The target is an anti-sigma factor antagonist from Actinomycetes: MIFRVLSGTSPARPGEVPVVQVTGELDFHNAARLREALVAIHVDSGKGLVLDLSELTYCDSTGITVLIGVHQRAEAAGGRLVLAAMNTELSRTFAMIGLDQIFSTEPSVEGAVERLESAG

The starting binder is a nanobody of 120 residues: QVQLQESGGGLVQPGGSLRLSCTASESIDDLIFNGWYRQISGKERELVARIFNEGSYTDYSDSVKGRFTITRDNTKNTVYLQMNSLKRGDTAVYYCNALFFKGGRFKRIWGQGTQVTVSS

Predicted starting complex, target first:
Amino acid sequence: MIFRVLSGTSPARPGEVPVVQVTGELDFHNAARLREALVAIHVDSGKGLVLDLSELTYCDSTGITVLIGVHQRAEAAGGRLVLAAMNTELSRTFAMIGLDQIFSTEPSVEGAVERLESAG
Amino acid sequence: QVQLQESGGGLVQPGGSLRLSCTASESIDDLIFNGWYRQISGKERELVARIFNEGSYTDYSDSVKGRFTITRDNTKNTVYLQMNSLKRGDTAVYYCNALFFKGGRFKRIWGQGTQVTVSS
Repeated sequence: MIFRVLSGTSPARPGEVPVVQVTGELDFHNAARLREALVAIHVDSGKGLVLDLSELTYCDSTGITVLIGVHQRAEAAGGRLVLAAMNTELSRTFAMIGLDQIFSTEPSVEGAVERLESAG
Repeated sequence: QVQLQESGGGLVQPGGSLRLSCTASESIDDLIFNGWYRQISGKERELVARIFNEGSYTDYSDSVKGRFTITRDNTKNTVYLQMNSLKRGDTAVYYCNALFFKGGRFKRIWGQGTQVTVSS
């Protein structure tokens, strides 16, 4: 499966919640690409961020490290990271290792965007 | 195989302090977090505190925030839990824990537990 990171808005309007889709496997080989994409999105602007995980099939310790770093940056800027549309297997893994207590999750990208827009 | 050894438990009066230590037999590759959990008699094991490898991000249960502090010394492969202002409700067996990734899977290892008793 080919790893891809895609922005959900182009061009982004001021005040819109950024959405980034991550496709394939998030691991050591491609963690840097996600980090770079997220810098370009200005995740630390206080608007929050939605990660669309609907096509994410695998996440190892390096992938989790990236997600924790993004979460930390979003909180420091007064925003929130929302993980959207994780498949059942990945959701189960996150719950088993206790990450569901840290990350905000939504079953759909649309719901995640609405959650962040309503919170401000 | 990595083994975790707790120490520092004991009997203490309400308002007292204890420091728990947890030493790993060797450094743990691809560590995600170290954690302290506790089991109050008749209840399920619950998270007390954890410290992530990334950015030393820490997470505490609400019941211990402001009273307990988790730290890690990577040169000694040791995680500490400083427990201040202890209450009778903190009486439990405390277990240290490590979550890491190995062989394509998330793995969790536990120490044997150390008893903390808060009693006048």

We number residues sequentially along each chain, without an antibody numbering scheme. Every structure and binding outcome here comes from computation, and nothing has been measured.

The site is largely helical. The target presents a hydrophobic patch formed by Ile64, Ile68, Ile97, Leu99 and Ile102, bordered by polar residues such as Asp60, Ser61, His71 and Gln72. All three CDR loops of the nanobody reach this surface. Each mutant is made from the best design so far, which we call the working design.

We begin with G55A in CDR2, where the binder's glycine only grazes the target's Gln72. This mutant is predicted to be about as good a binder as the working design, which stays as it is. Alanine grazes Gln72 too, so the extra methyl group seems to find little to do.

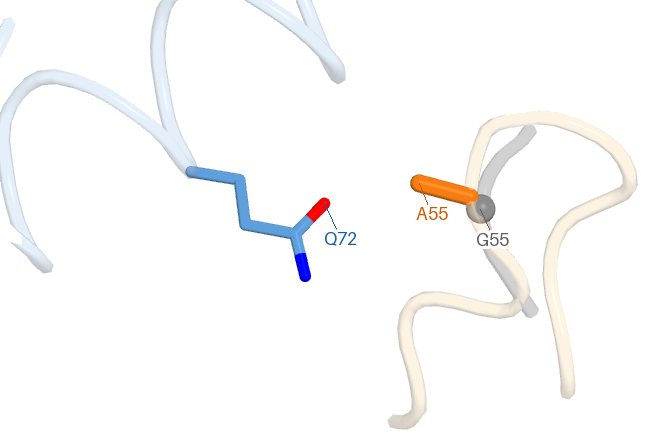
G55A beside the target's Gln72, with the old side chain in gray, the new one in orange and target residues in blue. In every panel, a dashed line is a polar contact in that particular model; the discussion ignores those that don't recur across predictions.

F101R replaces a CDR3 ring that rests on the target's Asp60 and Ser61. Grafting it onto the working design loosens the predicted grip. Arginine hydrogen-bonds to the target's Tyr58 and lies against Tyr58 and Asp60, but the binder's Glu54, Tyr57 and Phe106 each lose some packing. Even beside an aspartate, a flexible cation may be a poor substitute for a flat ring.

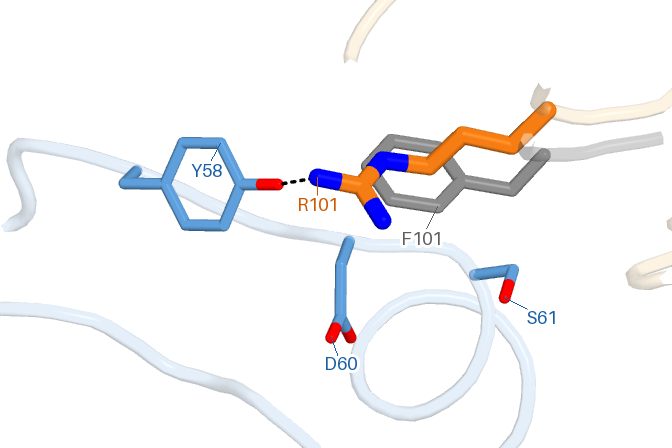
F101R with the target's Tyr58, Asp60 and Ser61.

G104D alters a CDR3 glycine that just brushes the target's Tyr58. The computed outcome is essentially no change, so we keep glycine. Aspartate does hydrogen-bond to Tyr58, but such a bond may barely repay the cost of displacing water.

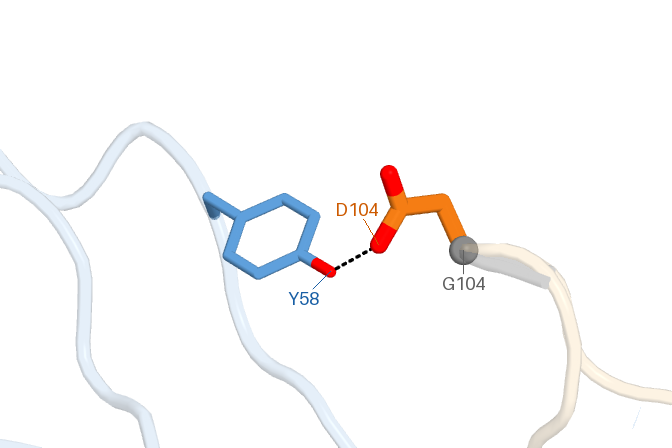
G104D near the target's Tyr58.

F106Y adds a hydroxyl to a CDR3 ring that contacts the target's Asp60, Ile64, Thr93 and Ile97. Predicted engagement is comparable to that of the working design, and we leave the replacement aside. Tyrosine keeps all but the Asp60 contact and hydrogen-bonds to the backbone of the target's Cys59, apparently an even trade.

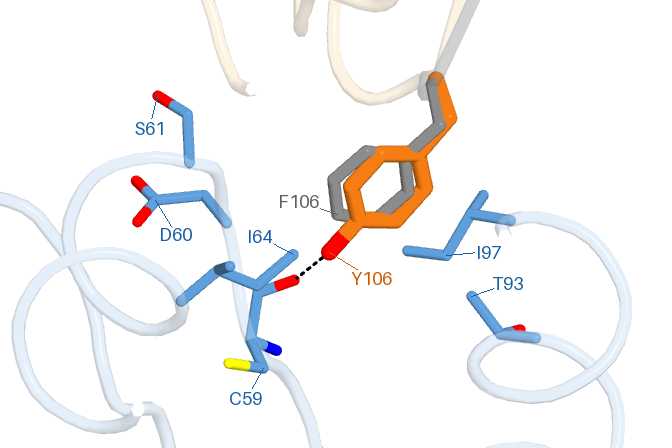
F106Y with the target's Cys59, Asp60, Ser61, Ile64, Thr93 and Ile97.

F52Y makes the same chemical change in CDR2, where phenylalanine sits against the target's Ile68, Leu99 and Ile102. Versus the working design, it is predicted to bind worse. No reliable pose emerges, so we can only infer that a hydroxyl is unwelcome among these aliphatic side chains.

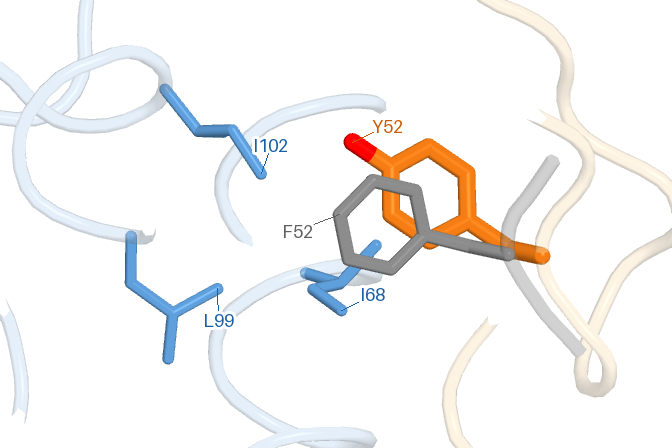
F52Y with the target's Ile68, Leu99 and Ile102.

In CDR1, F33L replaces a ring that has only glancing contact with the target's Ile97. The model makes this mutant a worse binder than the working design. Leucine holds no consistent contact with the target, and the binder's Glu54 comes away from the target's Ile68. Perhaps the ring supports the neighbouring loops.

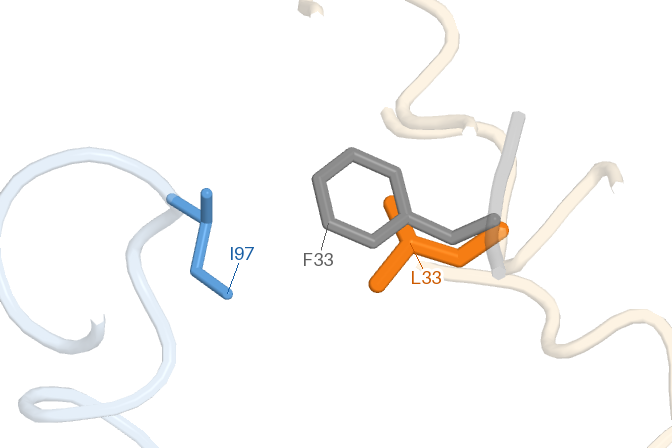
F33L near the target's Ile97.

F106A removes the ring that spans the target's Asp60, Ile64, Thr93 and Ile97. The predicted grip loosens. Alanine reaches only Ile97, and the binder's Arg108 loses its hydrogen bond to that residue's backbone. The binder's Phe101 picks up the target's Ile64, but a methyl group probably leaves too much space unfilled.

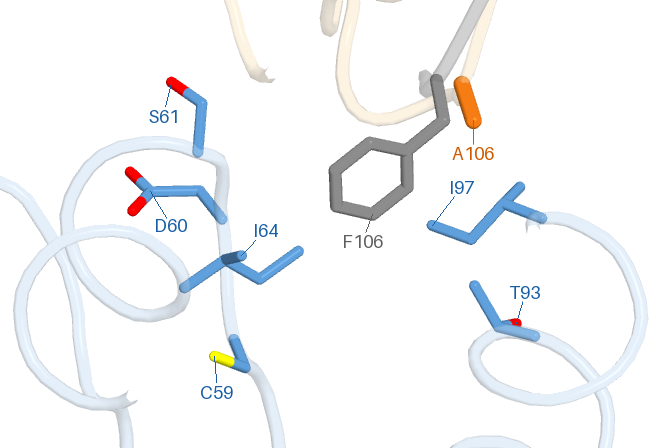
F106A with the target's Cys59, Asp60, Ser61, Ile64, Thr93 and Ile97.

E54T shortens a CDR2 side chain that lies along the target's Thr65 and Ile68. For predicted engagement, the outcome is about neutral, and glutamate stays. Threonine makes no lasting contact, and its neighbours rearrange: the binder's Phe52 trades the target's Leu99 and Ile102 for Thr65, while the binder's Phe33 takes up Ile102. The gains and losses seem to cancel.

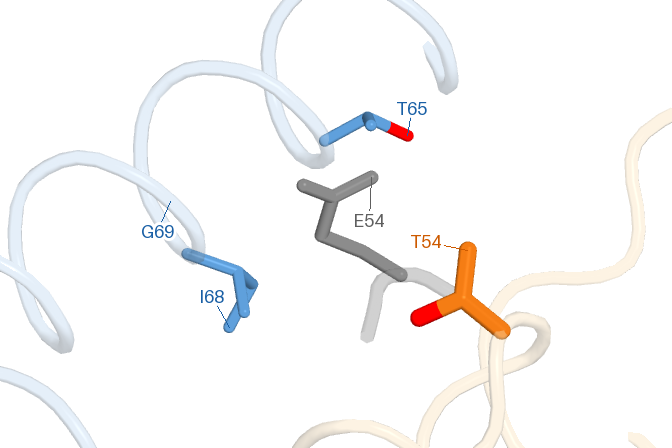
E54T with the target's Thr65, Ile68 and Gly69.

F101K returns to the ring over the target's Asp60 and Ser61. Its computed effect is to reduce engagement relative to the working design. The modelled pose is too uncertain to interpret, but the result echoes arginine and suggests that long, positive side chains do not suit this position.

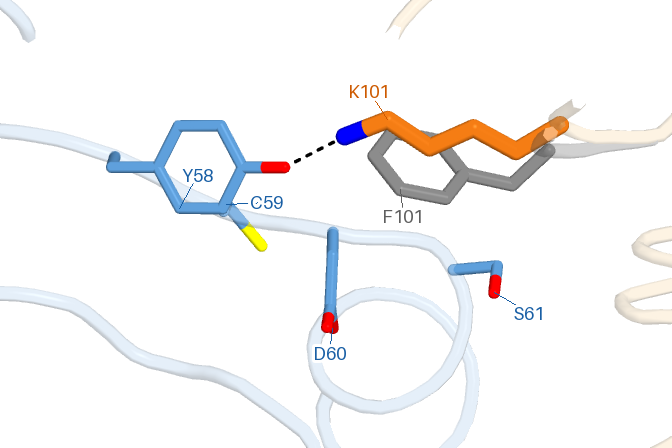
F101K with the target's Tyr58, Cys59, Asp60 and Ser61.

F101H puts histidine in place of that same ring, again facing the target's Asp60 and Ser61. It is predicted to bind about as well as the working design, so phenylalanine remains. Histidine preserves both contacts, and elsewhere the binder's Glu54 gains a salt bridge to the target's Arg35. Taken with arginine and lysine, this suggests that a flat ring is what counts here.

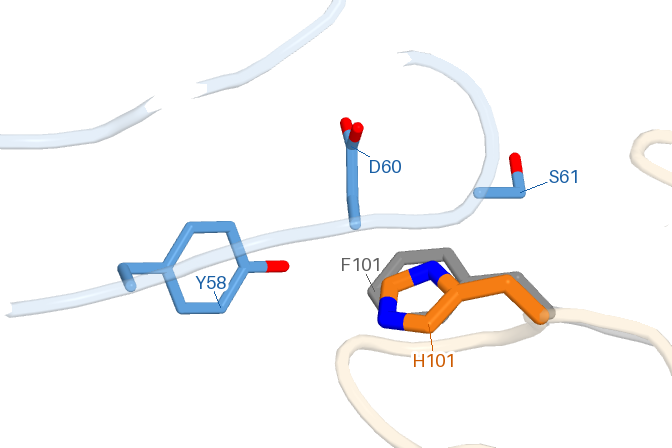
F101H with the target's Tyr58, Asp60 and Ser61.

Y57S changes a CDR2 tyrosine that packs against the target's Ile68, His71, Gln72 and Ile102 and hydrogen-bonds to His71. The mutant is predicted to be a far worse binder than the working design, and it yields no dependable pose. Serine retains a hydroxyl but presumably cannot cover the surface that the ring does.

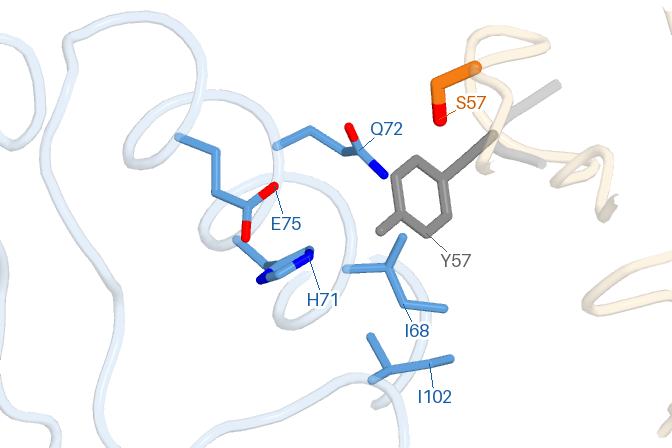
Y57S with the target's Ile68, His71, Gln72, Glu75 and Ile102.

R50K exchanges one cation for another in CDR2, where arginine hydrogen-bonds to the backbone of the target's Gly98 and leans on Ile102. This loosens the modelled grip, and the pose becomes uncertain. Since the charge is unchanged, the likely difference is arginine's reach and its flat array of hydrogen-bond donors.

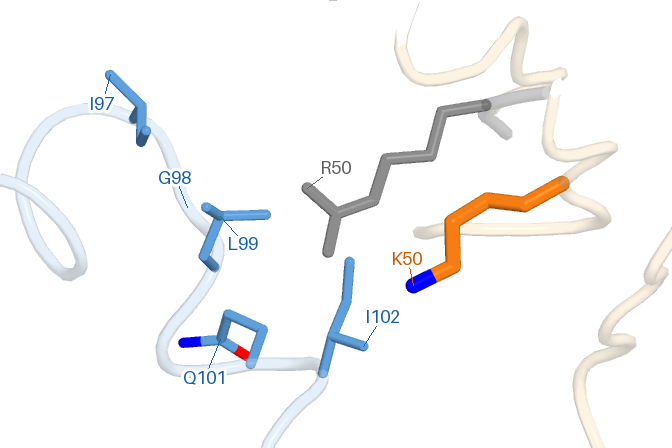
R50K with the target's Ile97, Gly98, Leu99, Gln101 and Ile102.

F106L puts a branched aliphatic side chain where the ring meets the target's Asp60, Ile64, Thr93 and Ile97. The predicted outcome is an improvement, and this mutant becomes the working design. Leucine settles against the target's Met96 and Ile97. The binder's Ile32 now packs on Ile97 as well, its Arg50 bonds to that residue's backbone, and its Phe101 reaches the target's Ile64. Some contacts go, including the hydrogen bond from the binder's Tyr57 to the target's His71. Leucine may let the binder close around Ile97 while supplying bulk that alanine lacks.

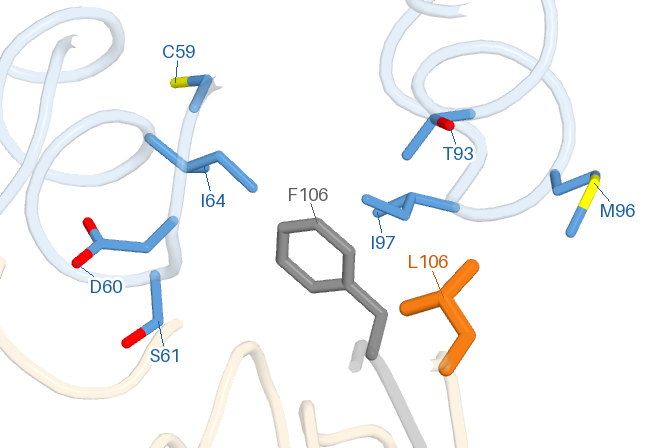
F106L with the target's Cys59, Asp60, Ser61, Ile64, Thr93, Met96 and Ile97.

I32L moves a methyl branch on a CDR1 residue that now touches the target's Ile64 and Ile97. Predicted engagement falls far below that of the working design, with no trustworthy pose. The two side chains have the same size, so shape is the probable cause.

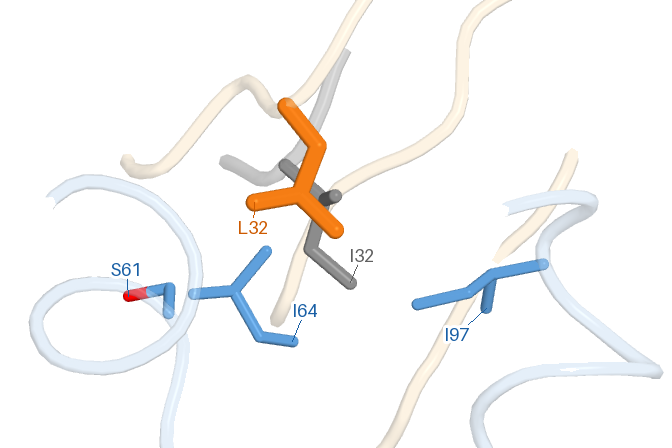
I32L with the target's Ser61, Ile64 and Ile97.

L99I makes the reverse exchange in CDR3, where the binder's Leu99 presses on the target's Ile97. Against the working design, it is expected to bind far worse. Isoleucine still touches Ile97, and the only contact lost is between the binder's Phe101 and the target's Ile64. That hardly explains so large a drop, though branching next to the backbone might disturb CDR3.

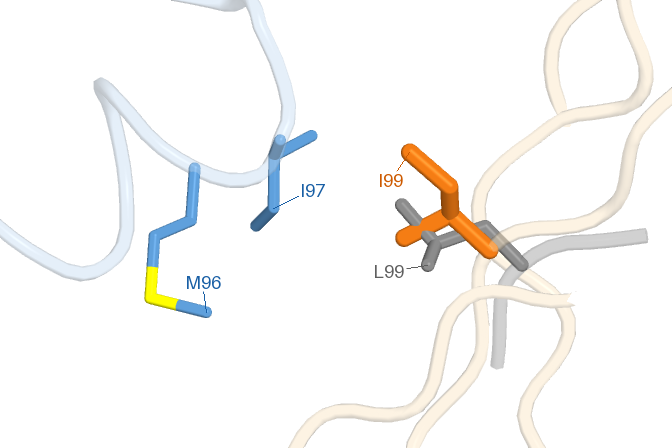
L99I with the target's Met96 and Ile97.

F52H places a smaller, polar ring where phenylalanine meets the target's Ile68, Leu99 and Ile102. This mutant is a worse predicted binder than the working design. Histidine keeps Ile68 and hydrogen-bonds to the target's Thr65, but gives up the other two hydrophobic partners. As with tyrosine, polarity seems to be a liability here.

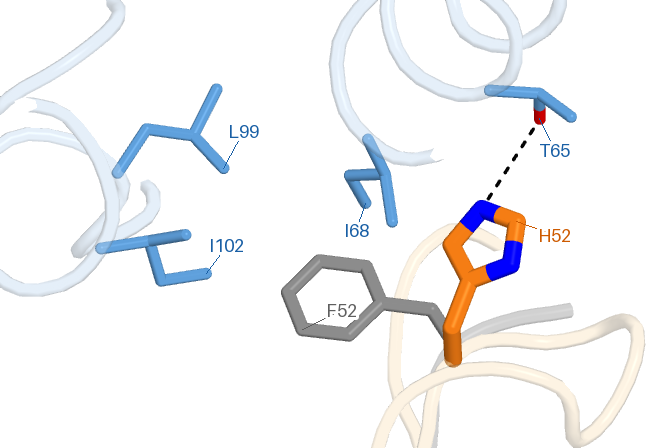
F52H with the target's Thr65, Ile68, Leu99 and Ile102.

R105E reverses the charge of a CDR3 residue that has no regular contact with the target. Grafting it on improves the predicted grip, and we carry it forward alongside F106L. Glutamate makes no regular contact either, and the binder's Phe101 loses touch with the target's Ser61. The contacts do not account for this gain.

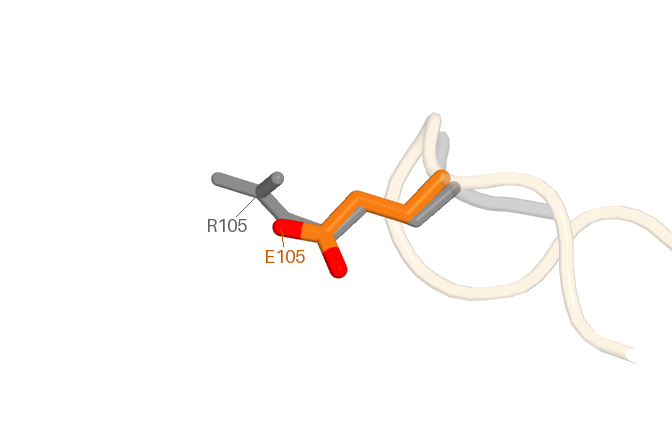
R105E, with no target residue close enough to be drawn.

L106Y brings a ring back to the position where leucine touches the target's Met96 and Ile97. The computed outcome is a loss, so leucine stays. Tyrosine again bonds to the backbone of the target's Cys59 and packs against Ile64, Thr93 and Ile97. However, the binder's Ile32 leaves Ile97, and its Asp30 loses a hydrogen bond to the backbone of the target's Ser61. Tyrosine matched phenylalanine earlier, so both rings appear to fit less well than leucine.

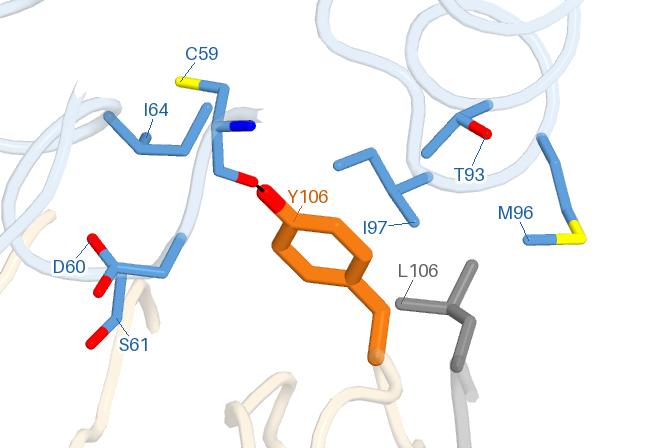
L106Y with the target's Cys59, Asp60, Ser61, Ile64, Thr93, Met96 and Ile97.

G104R puts a long, positive side chain on the glycine that brushes the target's Tyr58. Predicted engagement improves on the working design, and we keep the replacement. Arginine lies along Tyr58 and forms a salt bridge with the target's Glu25. It probably has both the length and the charge to use that partner, which aspartate, tried in an earlier background, did not.

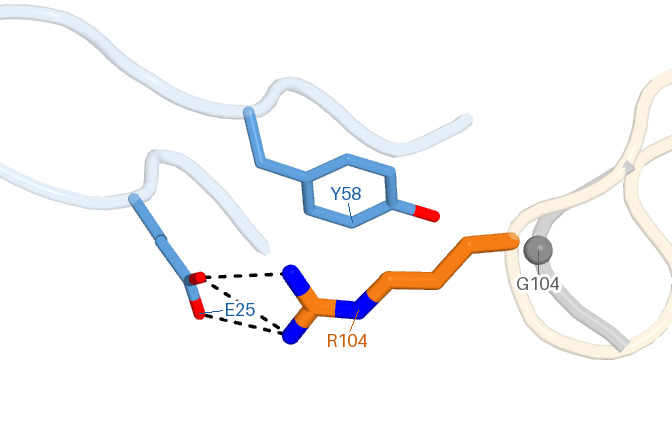
G104R with the target's Glu25 and Tyr58.

The best design overall is therefore G104R/R105E/F106L, with every replacement in CDR3. It is predicted to bind far better than the starting nanobody, and its interface is modelled with confidence.

Its sequence is: QVQLQESGGGLVQPGGSLRLSCTASESIDDLIFNGWYRQISGKERELVARIFNEGSYTDYSDSVKGRFTITRDNTKNTVYLQMNSLKRGDTAVYYCNALFFKGRELKRIWGQGTQVTVSS

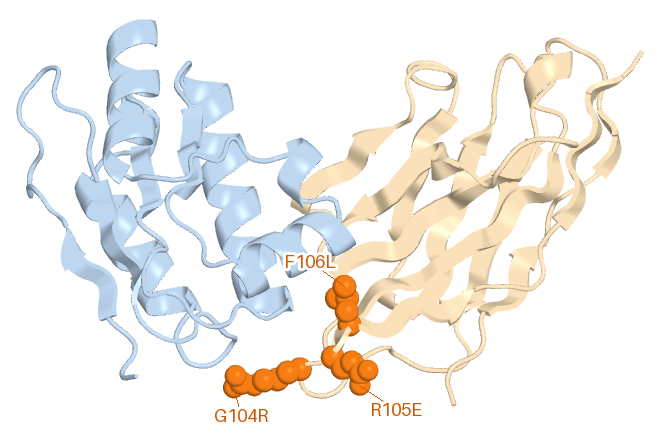
The whole final complex, with the target in pale blue, the binder in pale orange and the side chains that differ from the start as orange spheres.

So what does this target want? The predictions favor closely fitted hydrophobic side chains around its Ile97: on the binder, isoleucine at 32, phenylalanine at 33, and leucine at both 99 and 106. Over the target's Ile68 and Ile102, they favor a nonpolar phenylalanine at binder position 52 and the broad ring of Tyr57.

Around that core, they favor the binder's Arg50 for bonding to the backbone of the target's Ile97 and Gly98, a flat ring at 101 near the target's Asp60, and arginine at 104 to reach the target's Glu25 and Tyr58. Glutamate is preferred to arginine at 105 for reasons that remain unclear, while 54 and 55 tolerate the replacements tried.

The predictions argue against polar rings at 52, long cations at 101, lysine at 50, and very small side chains at 57 or 106. They also warn against treating leucine and isoleucine as interchangeable, since that swap at either 32 or 99 brings a large loss in predicted binding.